# Shaping a nanobody against an SRPBCC domain-containing protein

The target is an SRPBCC domain-containing protein from the Bacteroidota/Chlorobiota group, or possibly one domain of it.

Target: MADINHRITIKASAKKIYELIATKEGIQKWLTKEDGWKIKGKENLGDTLLFYFGENHHEMRVSKLETNKEVKWDCTVGHPEWIGTSVTFIIESKGDENILHFAHKGWTKQTNFFKQCNQVWEGSLIDIKNVVEAK

Starting nanobody: QVQLVESGGGLVQAEGSLRLSCLVSGDLLLDLNMGWYRQAPGKQREFVARIDITGKIDYADSVRGRFTISKDNSKKTLYLQMGSLQPEDTAVYYCRLSFIRGYWGQGTQVTVSS

This is the structural model for those sequences.
């Protein structure tokens, strides 16, 4: 088992950060739009978010929502190496700033695709920071 | 760091051919969505061709039958073979990789003279 872990400090409220990771509208602000990337489905606890990229998609079941603190997705359909893994976002308050802790847990091996996703997720946290810190 | 470097652009006569290359640096392999886009002066960037994450190939209608996208994973290179080139194919051509977020090359100029 292997995990991807990243963290980033964001100069924004926990509420603004949470909205970017817990809502379809928020996620679409940092998800690339080209190549048919879009998000569908429902964002409530126990519901499934569908992340489309052209004719392919990942189904991510929302397994935890703790307002302004935590979002967890479990991958149930998609790339074979993603199925059975979990994505977590945890917001830690630190004075006037927040630390966003990211994990993508439960990979069976550190494949080339694992390494690519590690780089992609690191960049995604930077994208989230840039969106939420923009005026 | 992922970097995409296009090459192979230039000036070519109508009905001519060019082959574009896109070298992908870093630890990424060509296992993501991969494609070519182009932007002519004064126009929005438009889709040209794609190999998706499952290996399925798609083309814009304007280039279908004239352009061929391919890849060579051992060389970390994405290709666009362009045949039967016309003046309306004149554009900056961009290599793109995407999965959740997008990566763009800096582009290579293709100019087709009549």
């Amino acid at each position: 088992m292997a995990d991807i872990n990243h963290r980033i400090t964001i100069k924004a409220s926990a509420k603004k950060i949470y909205e970017l990771i817990a809502t379809k509208e928020g996620i679409q602000k940092w998800l690339t739009k080209e190549d048919g990337w879009k998000i569908k489905g429902k964002e409530n606890l126990g519901d499934t978010l569908l992340f489309y990229f052209g004719e392919n998609h990942h189904e991510m079941r929302v397994s935890k929502l703790e307002t302004n603190k935590e979002v967890k997705w479990d991958c149930t359909v998609g790339h074979p190496e993603w199925i059975g893994t979990s994505v977590t976002f945890i917001i830690e308050s630190k004075g006037d700033e927040n630390i966003l802790h990211f994990a993508h847990k439960g990979w069976t091996k550190q494949t080339n695709f694992f390494k690519q996703c590690n780089q992609v997720w690191e960049g995604s946290l930077i994208d989230i920071k840039n969106v939420v810190e923009a005026k | 760091q992922v970097q995409l470097v296009e090459s192979g652009g230039g000036l070519v006569q109508a009905e001519g051919s060019l082959r574009l290359s896109c070298l992908v640096s870093g630890d990424l392999l060509l296992d993501l969505n991969m494609g070519w886009y182009r932007q002519a002066p004064g126009k929005q960037r438009e889709f040209v061709a794609r190999i998706d994450i499952t290996g399925k190939i798609d083309y814009a209608d304007s280039v279908r039958g004239r352009f061929t996208i391919s890849k060579d994973n051992s060389k970390k290179t994405l290709y666009l073979q362009m045949g039967s080139l016309q003046p309306e194919d004149t554009a900056v051509y961009y290599c793109r990789l995407s999965f959740i977020r997008g990566y763009w090359g800096q582009g290579t100029q293709v100019t087709v003279s009549s």

Numbering is sequential along each chain, with no antibody scheme. The site combines hydrophobic target residues (L31, W37, F53, F113, V120, W121) with acids (E34, D35, E55, D127) and a polar helical stretch around Q116. The binder's CDR1 loop lies along that stretch, CDR2 meets target F53, and CDR3 covers much of the hydrophobic patch.

All structures and effects on binding here are a prediction model's judgments, not measurements. Each step modifies the running best, initially the starting nanobody.

## Step 1: L28F

What does an aromatic ring do at binder position 28 in CDR1?

Prediction: L28F comes out level and is not kept. Leucine rests against target Q116, and phenylalanine also reaches Q119, apparently to little effect.

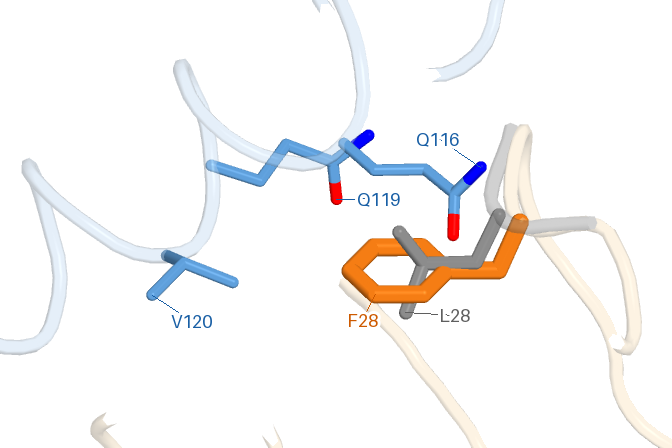
L28F near target Q116, Q119 and V120, with the old side chain gray, the new one orange and target residues blue. Only one of the repeated predictions is pictured each time, with dashes for its possible hydrogen bonds; the description keeps to bonds found in a majority of the models.

## Step 2: K56N/Y103K

What if CDR2 loses a lysine while CDR3 gains one?

Prediction: K56N/Y103K is a poorer predicted binder and is dropped. Binder K56 originally pairs with target E55, and binder Y103 lies against target V120. The variant cannot be placed reliably, so its contacts are unknown, and neither change can be singled out.

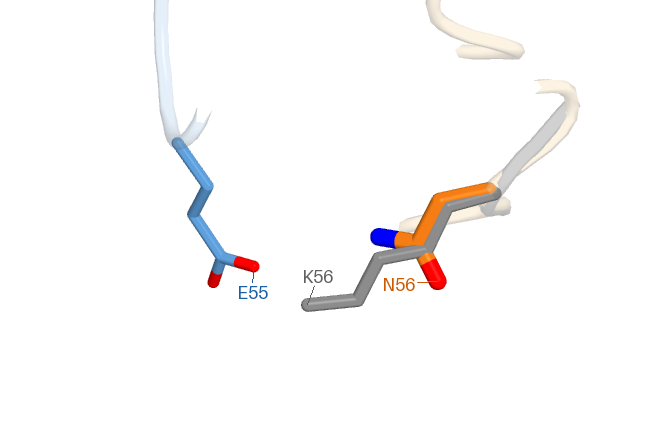
K56N near target E55, with the variant laid onto the earlier design's pose.

## Step 3: D31S

How does a small, neutral serine compare with aspartate in CDR1?

Prediction: D31S comes out ahead and becomes the running best. The residue trades a hydrogen bond to target Q116 for packing against F113. Binder N33 and D52 gain contact with target F53, and binder I53 forms a backbone hydrogen bond to target H79, while salt bridges to target E55 and D35 are lost. Serine may let the loops settle closer to the aromatic surface.

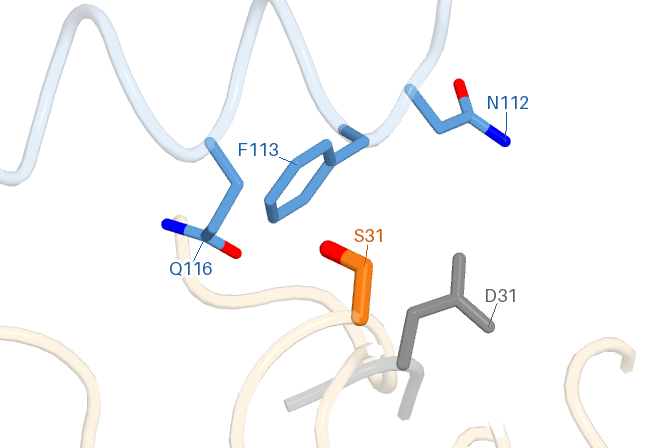
D31S beside target N112, F113 and Q116.

## Step 4: R101S

And what does serine do in place of arginine 101 in CDR3?

Prediction: R101S falls far behind and is discarded. Arginine stretches over target V120 and G123 to form a salt bridge with D127. The variant's placement is uncertain, but serine's lack of reach and charge is a plausible cause.

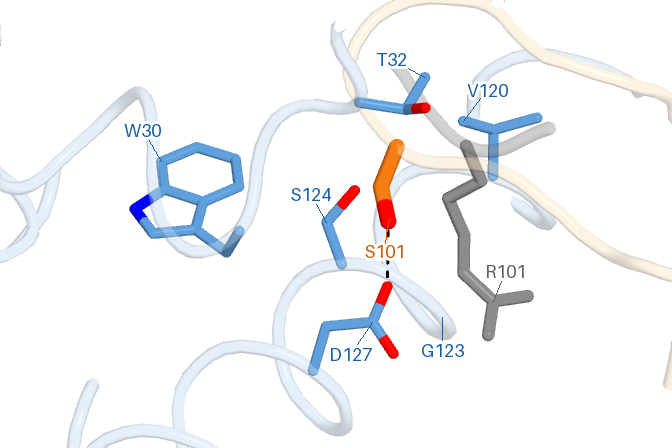
R101S with target V120, G123 and D127.

## Step 5: F99M

Does it matter whether CDR3 position 99 is aromatic?

Prediction: F99M is expected to be harmless, though it is not adopted. Methionine retains phenylalanine's contacts with target W37, W82, F113 and C117, exchanging H58 for V120. A flexible hydrophobic chain seems to serve as well as a ring.

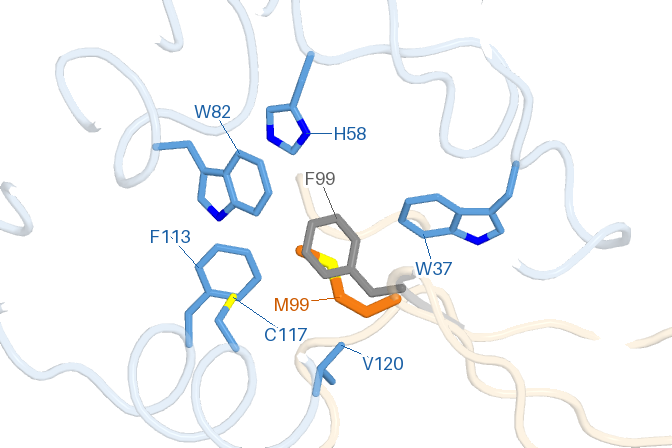
F99M among target W37, W82, F113 and V120.

## Step 6: F99L/I100L

How do two neighbouring leucines fare in CDR3?

Prediction: F99L/I100L is a better predicted binder, and both changes carry forward. Binder position 99 keeps target W37 and C117 but moves from H58, W82 and F113 to Q116 and V120. Position 100 leaves target W82, retaining L31, W37, V120, W121 and its backbone hydrogen bond with T32. The leucines may fit this oily patch better, though neither can take the credit alone.

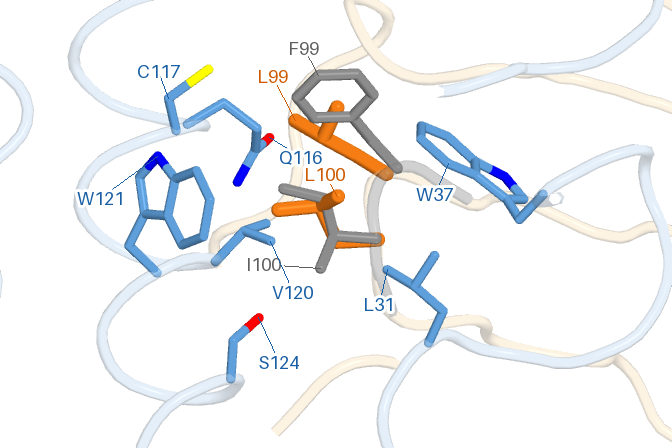
F99L/I100L among target L31, W37, V120 and W121.

## Step 7: N33S

What follows from shortening a polar side chain at the end of CDR1?

Prediction: N33S is computed to be very harmful, so asparagine stays. It hydrogen-bonds to the backbone of target F53, whereas serine makes no lasting contact, probably because it cannot span the gap.

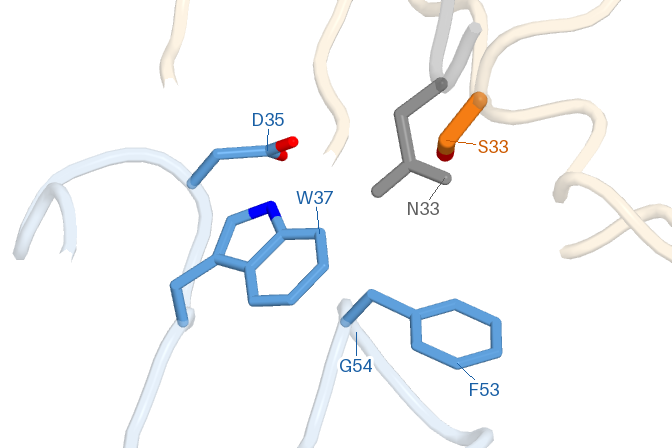
N33S near target D35, W37 and F53.

## Step 8: L29Y

What does tyrosine do in place of leucine 29 in CDR1?

Prediction: L29Y comes out ahead and is kept. Leucine touches target N112, while tyrosine extends across N112, K115, Q116 and Q119, preserving the backbone hydrogen bond to Q116. The backbones of binder D27 and L30 gain hydrogen bonds to target Q119 and Q116 respectively, and binder S31 also meets Q116. The broad ring may seat the whole loop against the helix.

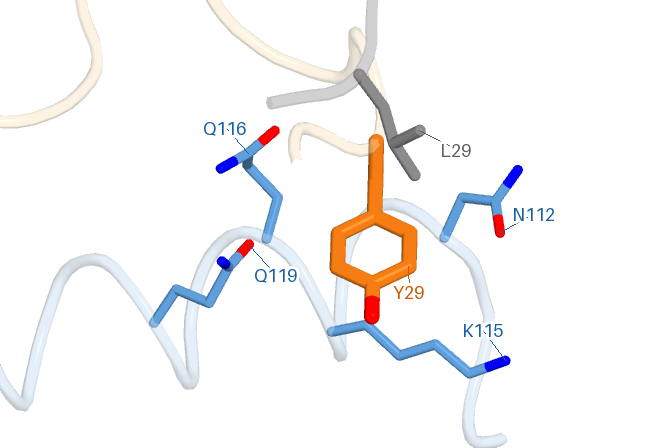
L29Y alongside target N112, K115, Q116 and Q119.

## Step 9: R101K

Are arginine and lysine interchangeable at CDR3 position 101?

Prediction: R101K is a much poorer predicted binder and is set aside. Lysine keeps the salt bridge to target D127 and still touches G123, but loses V120 and the hydrogen bond to the G123 backbone. The new contacts of binder D27, L30 and S31 also vanish. Charge alone seems insufficient: arginine's length and flat, hydrogen-bonding tip probably matter too.

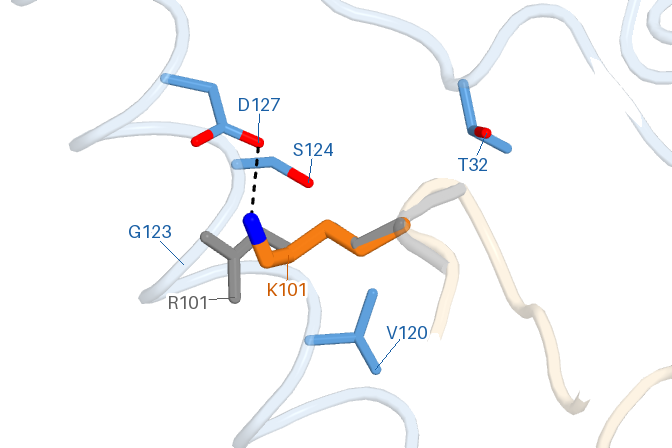
R101K with target V120, G123 and D127.

## Step 10: Y29L/D58T

What if leucine returns to CDR1 while CDR2 loses an acid?

Prediction: Y29L/D58T comes out behind, and neither change is kept. Binder T58 adds a hydrogen bond to aspartate's existing contact with target E55, but binder L29 gives up packing against target K115, Q116 and Q119. Step 8 suggests the reversal is costly; the effect of D58T alone is unknown.

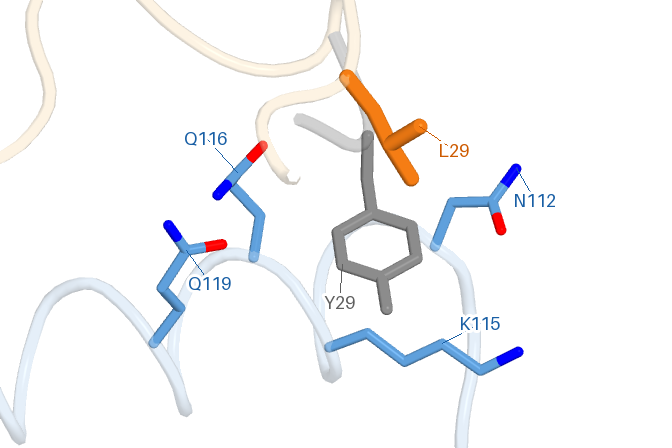
Y29L alongside target N112, K115, Q116 and Q119.

## Step 11: D52S

How does exchanging aspartate for serine play out in CDR2?

Prediction: D52S lands far behind the running best and is dropped. Binder D52 lies against target F53 and, in the starting design, hydrogen-bonds to target N56. It may help position CDR2, but the variant has no dependable modelled arrangement to confirm this.

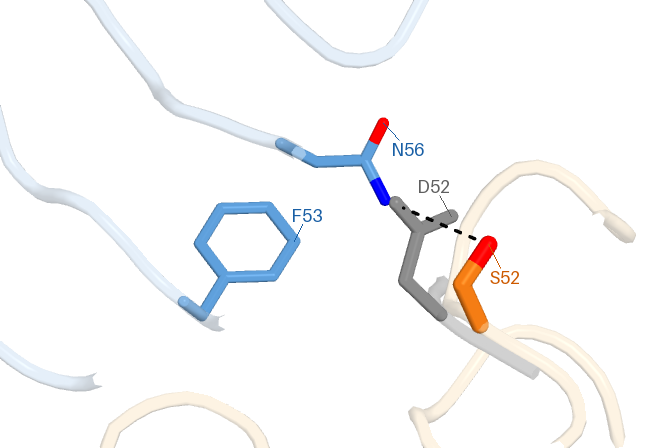
D52S near target F53 and N56.

## Step 12: Y103W

What does a larger ring do at the end of CDR3?

Prediction: Y103W is expected to be helpful and joins the running best. Tyrosine by now has no consistent target contact, and tryptophan only grazes target V120. Hydrogen bonds from binder T54 to target N56 and from binder R101 to target G123 disappear. The contacts do not explain the gain.

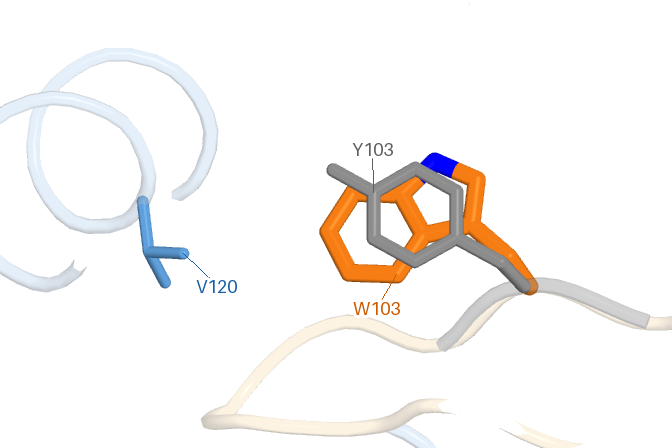
Y103W near target V120.

## Step 13: R50Y

What happens when tyrosine replaces the arginine in CDR2?

Prediction: R50Y makes a far poorer predicted binder, so arginine remains. Tyrosine still touches target G54 and bonds to the E55 backbone, but the salt bridge to target D35 goes, as does binder N33's hydrogen bond to that acid. Binder R96 gains a bridge to target D35, apparently without making up for the lost charge at position 50.

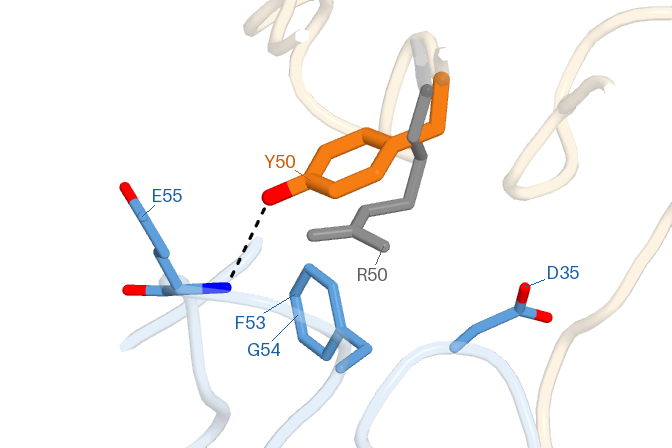
R50Y with target D35, G54 and E55.

## Step 14: S98G

Does removing a side chain as small as serine affect CDR3?

Prediction: S98G is modelled as strongly harmful and is rejected. Serine hydrogen-bonds to target D35 and W37 and nestles against the latter; glycine holds no stable contact. The missing hydroxyl, perhaps with added loop flexibility, could explain the loss.

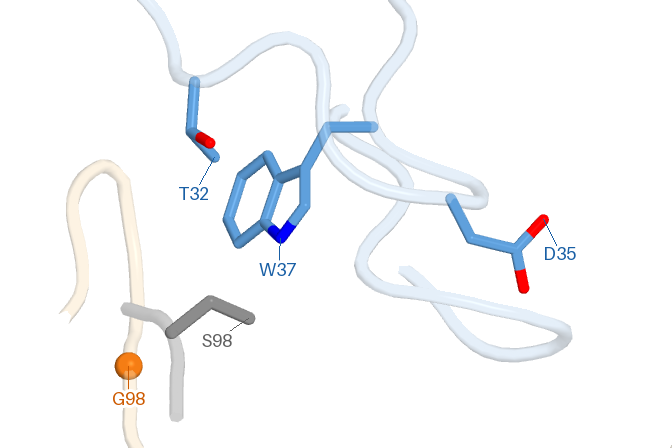
S98G near target T32, D35 and W37.

## Step 15: N33R

How does a positive charge in CDR1 fare beside target D35?

Prediction: N33R comes out far behind and is not retained. Asparagine hydrogen-bonds to target D35 and the F53 backbone. Arginine instead bonds to the D35 backbone and leans on F53, forming no salt bridge. With both shorter serine and longer arginine behind, this position seems to need asparagine's particular reach.

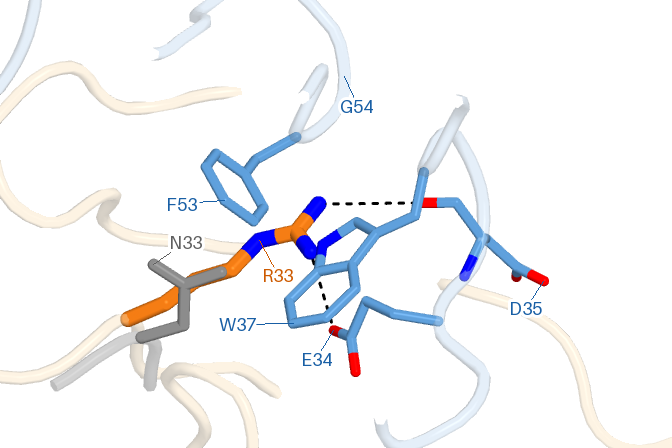
N33R among target E34, D35, W37 and F53.

## Step 16: L32M

What does an unbranched side chain do at CDR1 position 32?

Prediction: L32M is an equivalent predicted binder, and leucine stays. Both residues rest on target Q116, suggesting that either shape fits. Added contacts from binder D27 and Y29 to target Q119 bring no evident benefit.

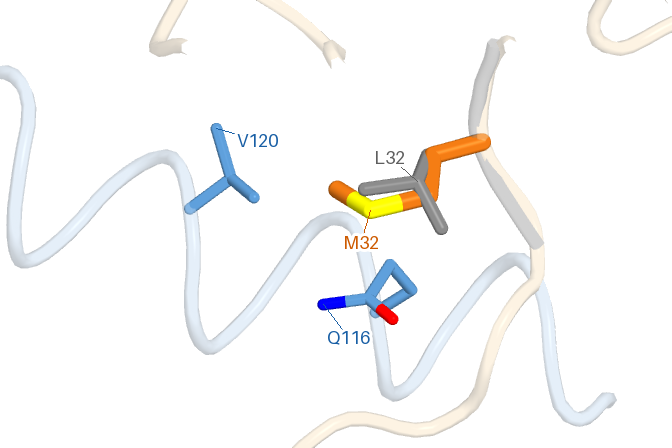
L32M beside target Q116 and V120.

## Step 17: G102P

What if proline stiffens CDR3 where glycine sits?

Prediction: G102P is computed to be very harmful and is discarded. Proline presses against target T32, which glycine only brushes, but binder D27, L30 and S31 lose contacts with target Q119 and Q116. Its constrained backbone may shift how the nanobody sits.

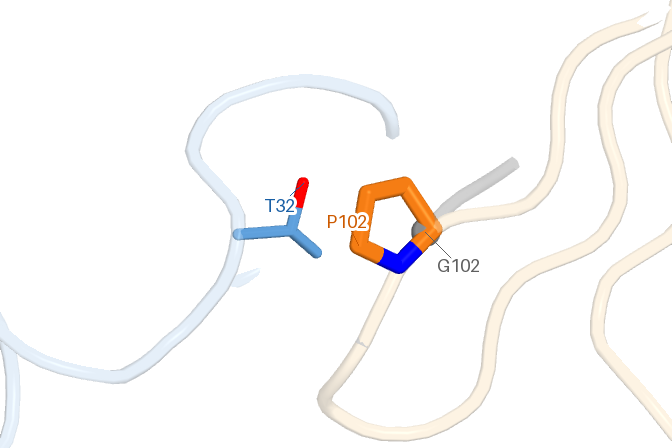
G102P next to target T32.

## The resulting design

The overall best carries L29Y/D31S/F99L/I100L/Y103W. It is a far better predicted binder than the start, with a confidently modelled interface.

Final nanobody: QVQLVESGGGLVQAEGSLRLSCLVSGDLYLSLNMGWYRQAPGKQREFVARIDITGKIDYADSVRGRFTISKDNSKKTLYLQMGSLQPEDTAVYYCRLSLLRGWWGQGTQVTVSS

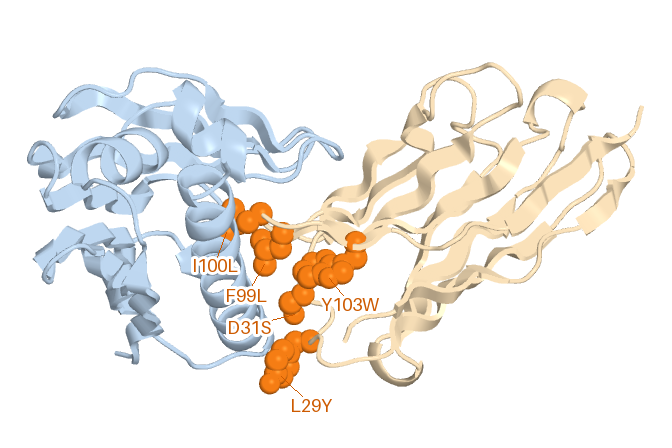
The final complex, with the target pale blue, the binder pale orange and side chains that differ from the start as orange spheres.

## What does this target want from a binder?

In CDR3, the predictions favor hydrophobic side chains at 99 and 100, best as paired leucines among those tried, against target W37, V120 and their neighbours. In CDR1, they favor a broad tyrosine at 29 and a small serine at 31 along the helix bearing target Q116. Tryptophan is preferred at binder position 103, for unclear reasons.

The favored polar contacts appear to need exact geometry. Binder N33, R50 and S98 surround target D35, binder D52 meets target F53 and N56, and binder R101 reaches across target V120 to D127.

The predictions argue against trimming binder N33, D52, S98 or R101, putting arginine at 33 or tyrosine at 50, and stiffening G102 with proline. Even lysine at 101 is strongly disfavored. Positions 28 and 32 look more tolerant, accepting the hydrophobic alternatives tried with no clear change in predicted binding.